The target is Immunity protein 53 of a polymorphic toxin system.

Target sequence: MWTPISLTELKEWISRGESKLDDEPLNFWNLIKIAPQKWKEKEYGDEGGGFWVVAVFGNTVVFYNDIEDGFNTSPYTAYGQISEYASEQAELDWIVERLYNSLKRNAQL

Starting nanobody, numbered sequentially along the chain: QVQLQESGGGLVQPGGSLRLSCAASGTDFSLSRMGWYRQAPGKERELVASIGIRGFTKYAESVEGRFTISRDNVKNTLYLQMNSLKPEDTAMYYCRDERTKSWGQGTQVTVSS

Predicted starting complex, target first:
């Protein structure tokens, strides 16, 4: 059984990632971020009361995975339910840059 | 800039024990989930064990009950205690910092009569 991250500690991880973002990805992050909310995740998350979702972008959420000690992305079809578990420790800036670069590719001429 | 140095490998008889160490520098060790991986000749590198920043551990089924992963955040060192060693455990063992995606150079473990 894993121990949930505190909201204070989560905010420290978010700030660490934000400090590494250049202006354009940072502006993108500021548009998609939300006040952290606990969402359910059936496979592993529910043991610790869910995972913290920190952003919503289209049909994708960014969440903190307490088991992997990092941020992941997942699709969602129902608000409040994380659909997929990922097993990587990613810092927030890597996640945000990946999403931002995907947005740029899909919007290009 | 991140440096991971494994040690403690060697030649050991079946049923024996070894303790691997991985010394980390150039990183905030306490912030990283750490893992031990292994690769035998002709095989893919596989996860052996990992340990999170708050102590949550995961093990490959083939080593569960025989191997123990631990960490010392004061010494910035990751450990793997390997008991009841089998010839199938023969491999190069690698330390990985999962946050930075950094690898060590490996330490050889050989289990042979």
């Amino acid at each position: 059984m894993w121990t949930p991250i505190s909201l204070t500690e989560l905010k420290e991880w978010i700030s660490r990632g934000e400090s590494k973002l250049d202006d354009e990805p940072l502006n993108f992050w500021n548009l998609i971020k939300i006040a952290p909310q606990k969402w359910k995740e059936k496979e592993y998350g529910d043991e610790g009361g869910g995972f913290w979702v920190v952003a919503v972008f289209g049909n994708t959420v960014v969440f903190y995975n307490d088991i992997e000690d990092g941020f992941n992305t997942s699709p969602y079809t129902a608000y409040g339910q994380i659909s997929e578990y990922a097993s990587e420790q990613a810092e927030l800036d890597w996640i945000v840059e990946r999403l931002y670069n995907s947005l740029k590719r899909n919007a290009q001429l | 800039q991140v440096q991971l140095q494994e040690s403690g490998g060697g030649l050991v008889q079946p049923g024996g024990s070894l303790r691997l160490s991985c010394a980390a520098s150039g990183t905030d060790f306490s912030l990283s989930r750490m893992g031990w991986y292994r690769q035998a000749p002709g095989k893919e590198r596989e996860l052996v064990a990992s340990i999170g920043i708050r102590g949550f551990t995961k093990y490959a089924e083939s080593v569960e009950g025989r191997f123990t992963i631990s960490r010392d955040n004061v010494k910035n060192t990751l450990y793997l205690q390997m008991n009841s060693l089998k010839p199938e455990d023969t491999a190069m063992y690698y330390c990985r910092d999962e946050r930075t995606k950094s690898w060590g150079q490996g330490t050889q473990v050989t289990v042979s009569s």

Every structure and every effect on binding described here is a computer prediction, not a measurement.

## Candidate 1

We begin with L31R and R33S in the binder's CDR1, and the result is inferior by the score. Originally, Leu31 rests against target Trp13, while Arg33 forms salt bridges with target Glu68 and Asp69 and hydrogen-bonds to the Ile67 backbone. The mutant docks differently: Arg31 takes over Asp69, and Ser33 bonds to the backbone of target Ser87. Both positions keep their backbone bonds to target Gln89, but the relocated charge apparently cannot make up for the lost contacts. The starting design remains the incumbent.

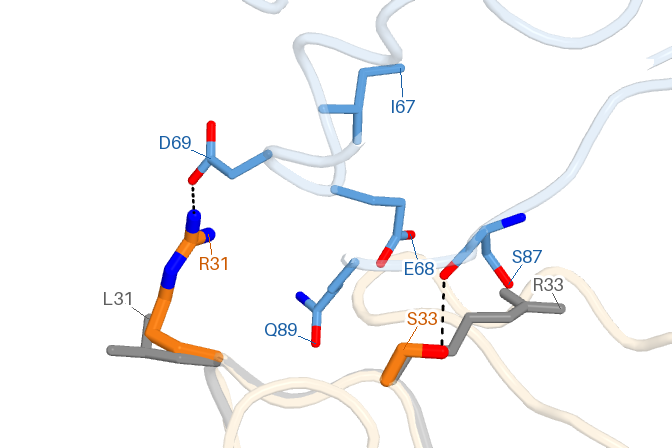
L31R and R33S near target Glu68, Asp69, Ser87 and Gln89, with the old binder laid onto the new pose, old side chains gray, new ones orange and target residues blue. Dashes in these pictures mark polar contacts in a single prediction; the discussion ignores those that don't recur across predictions.

## Candidate 2

F56Y in CDR2 and E98A in CDR3 give a design that is superior by the score. Binder Tyr56 keeps the phenylalanine's packing against target Trp2 and Ile67 and also reaches Met1. Position 98 only grazes target Gln89 before and after, while binder Lys101 loses a hydrogen bond to that residue's backbone. Wider packing may help, as may shedding a negative charge near an acidic surface, but we cannot separate the two. Both mutations enter the incumbent.

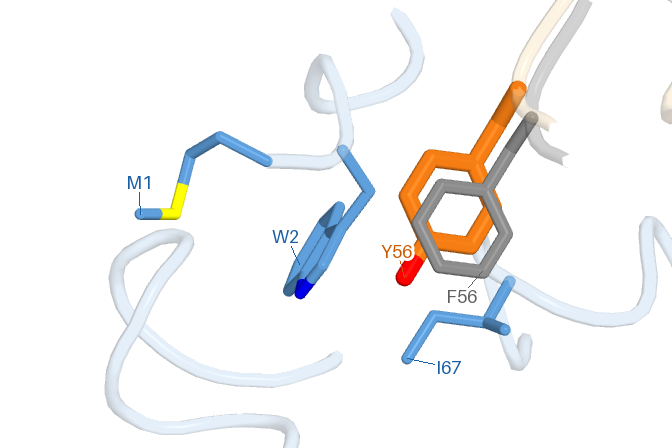
F56Y beside target Met1, Trp2 and Ile67.

## Candidate 3

With R33D and K101E, the candidate is far inferior by the score. Binder Arg33 had paired with target Glu68 and Asp69, and Lys101 in CDR3 had brushed target Glu88, Gln89 and Trp94. Now no reliable pose emerges, so there are no new contacts to inspect. Two charge reversals beside target carboxylates plausibly turn attraction into repulsion, and neither is kept.

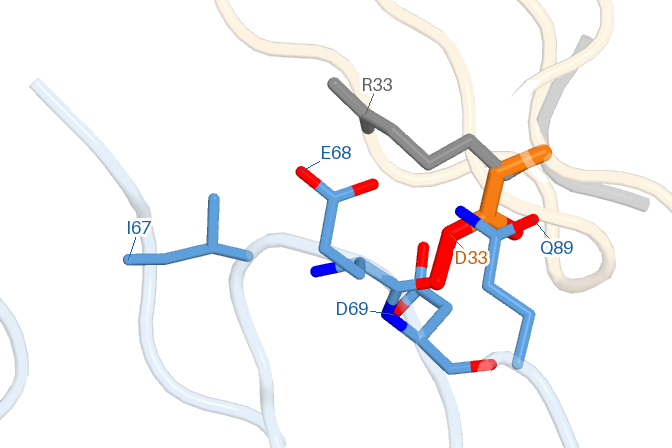
R33D with target Ile67, Glu68, Asp69 and Gln89.

## Candidate 4

Next come L31A and R54N, and the score ranks them far below the incumbent. Binder Leu31 had covered target Trp13. Arg54, in CDR2, had lain against target Ile5, bonded to the Asp66 backbone and paired with Asp69. The mutant cannot be placed with confidence. Alanine offers less greasy surface, and asparagine lacks arginine's reach and charge, so either could be responsible.

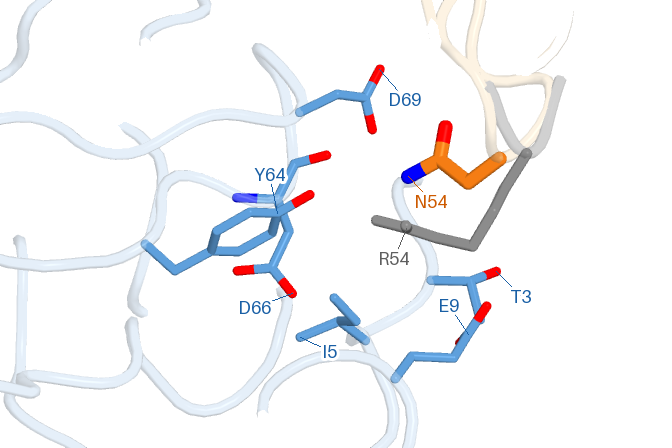
R54N laid onto the earlier design's pose, near target Ile5, Glu9, Asp66 and Asp69.

## Candidate 5

The pairing of R33K with G52Y also proves far inferior by the score, and its docking is uncertain. Lysine preserves the charge of binder position 33, but not the flat guanidinium group that can engage several acceptors around target Ile67, Glu68 and Asp69. Binder Gly52, in CDR2, lies just within reach of Asp69, where a tyrosine ring may be hard to accommodate. We cannot say that lysine alone would fail.

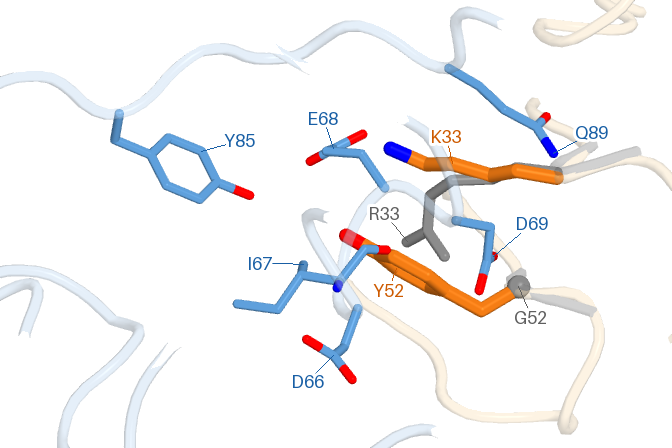
R33K and G52Y laid onto the earlier design's pose, near target Ile67, Glu68, Asp69 and Gln89.

## Candidate 6

Here the mutations are R33Y and Y56F. By the score the design is much inferior, with no dependable binding geometry. Tyrosine at binder position 33 can donate a hydrogen bond but cannot form salt bridges with target Glu68 and Asp69. Phe56 simply restores the starting residue, which packed against target Trp2 and Ile67, so suspicion falls mainly on losing the arginine.

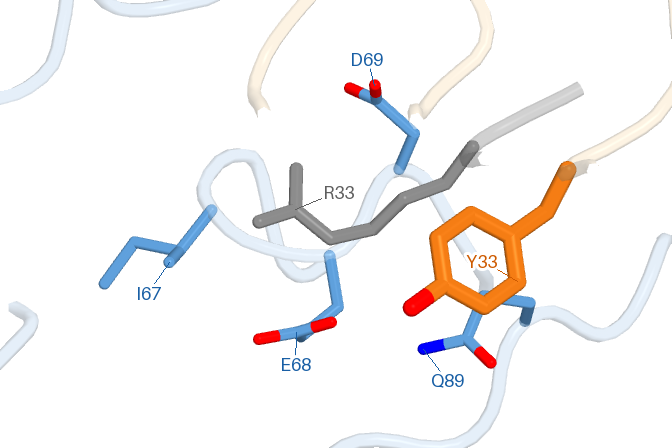
R33Y with target Ile67, Glu68, Asp69 and Gln89.

## Candidate 7

Combining R33H and I53N leaves the candidate far inferior by the score. In the incumbent's CDR2, Ile53 packs against target Trp13 and Asp69 and bonds to Asp69 through its backbone. Asparagine puts a polar group on that nonpolar contact, while histidine is shorter than Arg33 and mostly neutral, probably a poor partner for target Glu68. The prediction settles on no clear complex.

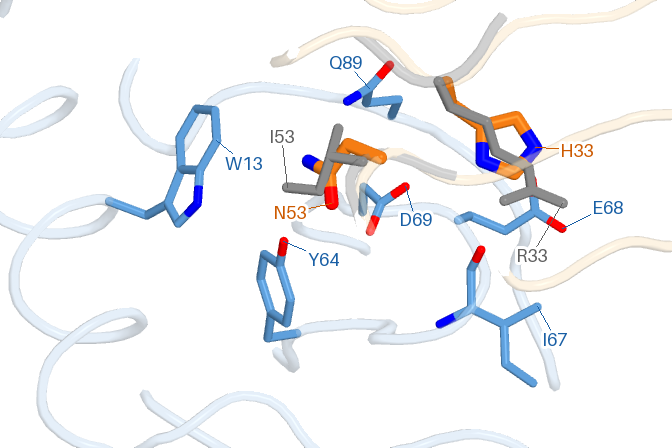
R33H and I53N near target Trp13, Ile67, Glu68 and Asp69.

## Candidate 8

R33H returns, this time with R54G, and again the score is far inferior. These two binder arginines supplied salt bridges to target Glu68 and Asp69, and glycine also removes the side chain that lay on target Ile5. No trustworthy pose remains, consistent with this acidic stretch needing positive partners. The incumbent is still candidate 2.

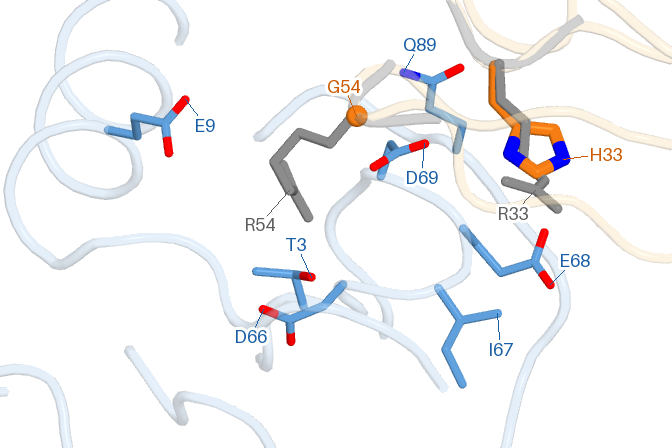
R33H and R54G laid onto the earlier design's pose, near target Glu9, Asp66, Glu68 and Asp69.

## Candidate 9

Now take G55L and Y56F, both in CDR2, which come out superior by the score. Binder Gly55 had no stable contact, and Leu55 only skims target Trp2. Phe56 gives up target Met1, keeps Trp2 and Ile67, and adds Tyr44. Nearby, binder Lys58 trades its packing on Ile67 for a hydrogen bond to target Tyr85. Arg33 loses its Asp69 bridge, and Arg54 lets go of the Asp66 backbone and now pairs with target Glu9.

With gains and losses mixed, the contacts give no simple explanation, though the loop may sit better against the target's aromatic residues. This is the new incumbent, and it does without the Tyr56 hydroxyl.

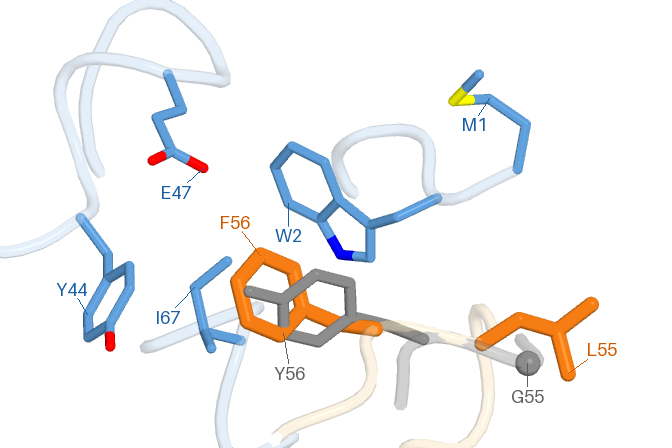
G55L and Y56F near target Met1, Trp2, Tyr44 and Ile67.

## Candidate 10

G52A with R99I is far inferior by the score. Binder Arg99, in CDR3, packs on target Gln89, bonds to it through the backbone and forms a salt bridge with Glu91, although it lies near the like charge of target Arg16. Isoleucine removes that repulsion but offers Glu91 no polar partner. Alanine, meanwhile, may crowd or constrain the loop at binder Gly52, beside target Asp69. Without a credible pose, the cause stays open.

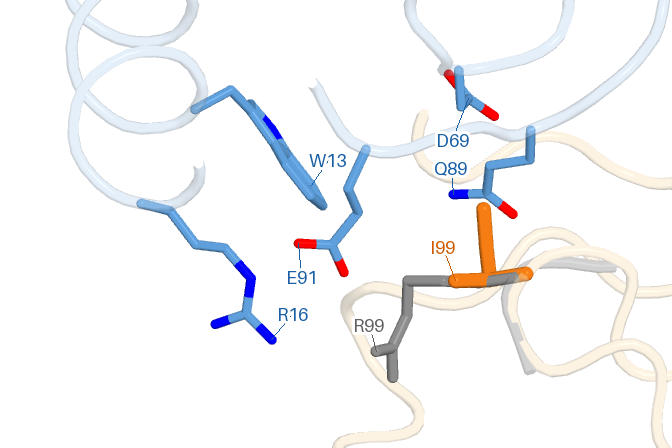
R99I laid onto the earlier design's pose, near target Trp13, Arg16, Gln89 and Glu91.

## Candidate 11

For R54Q and R99N, the verdict by the score is again far inferior. The binder arginines had paired with target Glu9 and Glu91, respectively, and packed on Ile5 and Gln89. Both replacements can hydrogen-bond, but these shorter, neutral amides may not reach the same partners. The model finds no convincing placement.

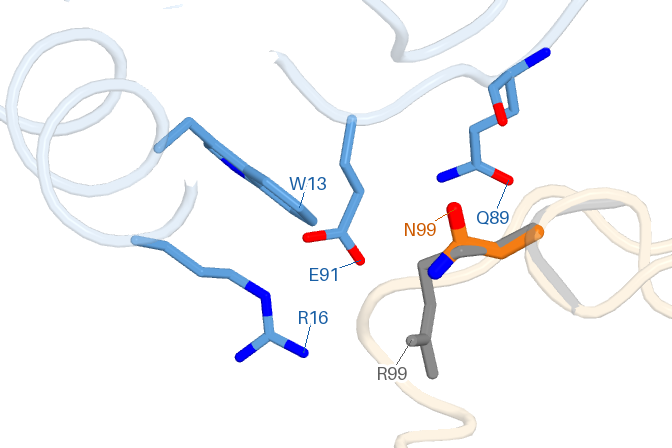
R99N laid onto the earlier design's pose, near target Arg16, Gln89 and Glu91.

## Candidate 12

Two CDR2 mutations, R54H and K58M, put the score far below the incumbent's. Binder Lys58 had lain along target Tyr44, paired with Glu68 and bonded to Tyr85. Methionine mimics its hydrocarbon stem but lacks the charged tip, and His54 is unlikely to match arginine's bridge to target Glu9. Losing both charges could explain why the pose becomes unreliable.

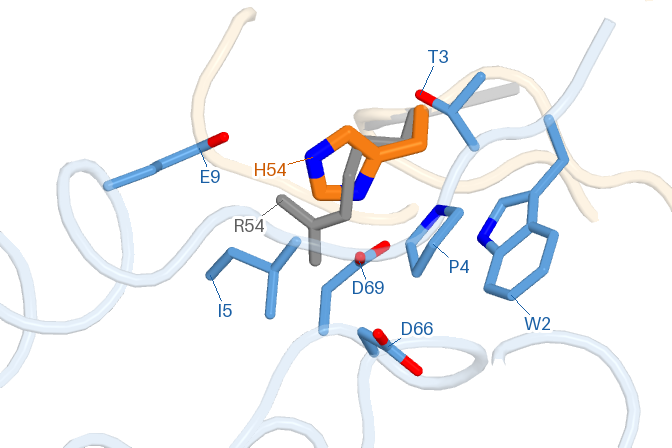
R54H laid onto the earlier design's pose, near target Thr3, Ile5, Glu9 and Asp69.

## Candidate 13

The candidate carrying G52N and F56D is far inferior by the score. This time we have contacts to read. Binder Asn52 packs on target Asp69 and bonds to the Ile67 backbone. Asp56 still touches target Trp2 and hydrogen-bonds to Thr3, while binder Arg54 gains contacts with Thr3 and the Asp66 backbone.

However, the ring's packing against target Tyr44 and Ile67 is gone, as is the bond from binder Lys58 to target Tyr85. The likely lesson is that new hydrogen bonds need not repay lost aromatic packing, especially when they bring a carboxylate toward an acidic target.

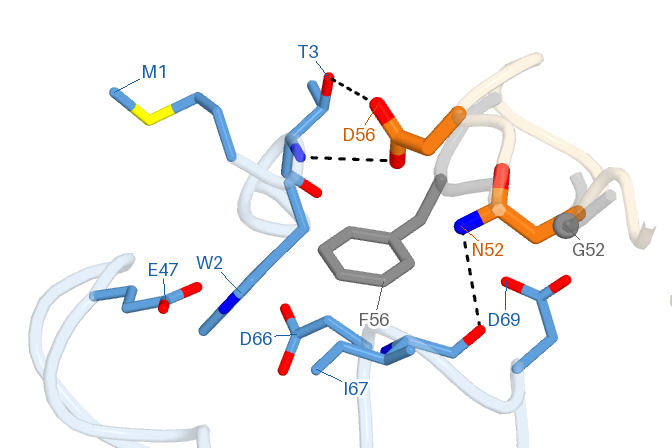
G52N and F56D near target Trp2, Thr3, Ile67 and Asp69.

## Candidate 14

We turn to R33P and L55F, a pair that is greatly inferior by the score and yields no secure pose. Binder Arg33 had a salt bridge to target Glu68 and a backbone bond to Gln89. Proline has neither the charge nor a backbone NH, and it restricts the chain's shape. It seems the likelier cause, since Leu55 made only glancing contact with target Trp2, but Phe55 is not tested alone.

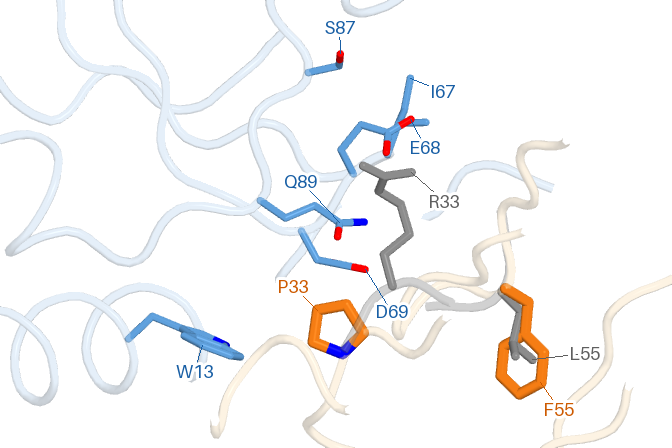
R33P and L55F, with target Trp13, Glu68, Ser87 and Gln89 drawn.

## Candidate 15

R54L together with R99S ranks far inferior by the score. Leucine at binder position 54 might still cover target Ile5, but it cannot pair with Glu9. Ser99 is probably too small to lie along target Gln89 and reach Glu91 as arginine did. The docking is unresolved, and candidate 9 stays the incumbent.

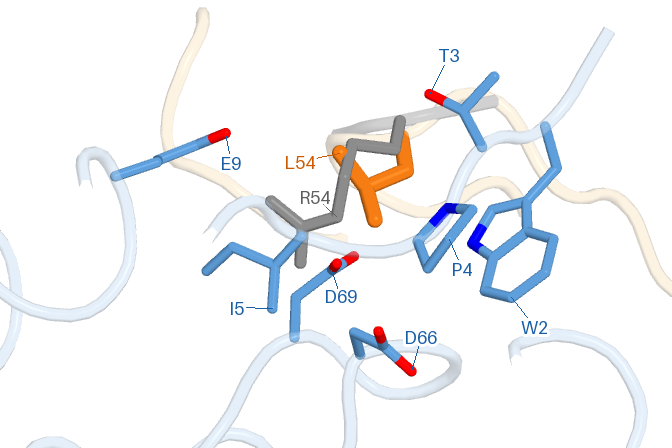
R54L laid onto the earlier design's pose, near target Thr3, Pro4, Ile5 and Glu9.

## Candidate 16

With T57I in CDR2 and R99Y in CDR3, the design is superior by the score. Binder position 57 makes no lasting target contact as either residue. Tyr99 keeps the backbone bond and packing with target Gln89, replaces the Glu91 salt bridge with a hydrogen bond, and packs against Glu91 and Trp94. The like-charge pairing with target Arg16 disappears, and binder Phe56 gains contact with target Glu47.

Position 99 therefore need not be positive. A large ring with a polar tip seems to suit it, although Ile57 could contribute indirectly. Both mutations are kept.

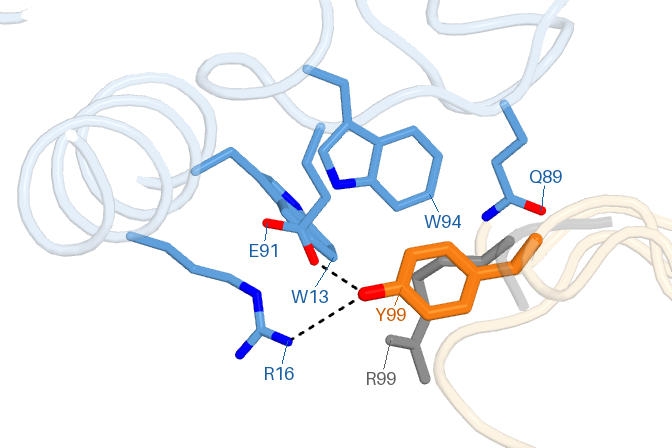
R99Y with target Arg16, Gln89, Glu91 and Trp94.

## The resulting design

Candidate 16 is the best overall. It carries G55L, T57I, E98A and R99Y, is far superior to the start by the score, and has a confidently predicted interface.

Final sequence: QVQLQESGGGLVQPGGSLRLSCAASGTDFSLSRMGWYRQAPGKERELVASIGIRLFIKYAESVEGRFTISRDNVKNTLYLQMNSLKPEDTAMYYCRDAYTKSWGQGTQVTVSS

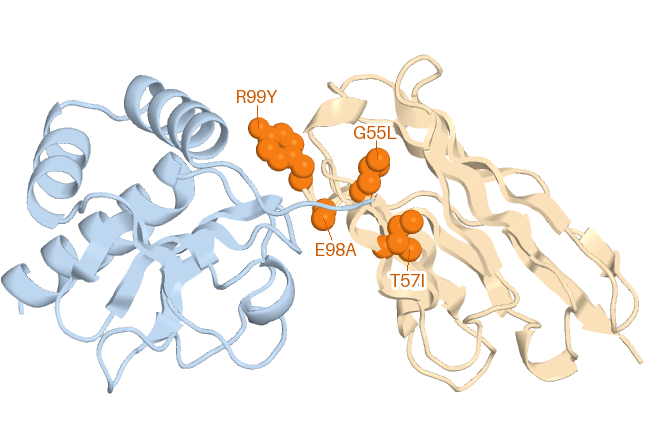
The whole final complex, with the target pale blue, the binder pale orange and side chains that differ from the start as orange spheres.

So what does this target want? The predictions favor long, positive binder side chains facing its carboxylates: Arg33 and Lys58 at Glu68, Arg54 at Glu9, and Lys101 at Glu88. The case is strongest for Arg33 and Arg54, which also bond to the target's backbone. Every candidate replacing either does worse, though always with a second mutation present.

Around those charges, the predictions favor nonpolar packing. Binder Leu31 and Ile53 cover target Trp13, an aromatic ring at position 56 meets Trp2, Tyr44 and Ile67, and Tyr99 lies against Trp94 while bonding to Glu91. Binder positions 31, 33 and 99 also hold target Gln89 through backbone hydrogen bonds. Leu55, Ile57 and Ala98 make little or no contact, and their individual value is unknown.

For stronger predicted binding, avoid stripping or reversing the positive charges at binder positions 33, 54, 58 and 101, and avoid trading the packing residues for small or polar ones. Glycine remains the safest choice at binder position 52, where no candidate with a larger residue improves on the incumbent.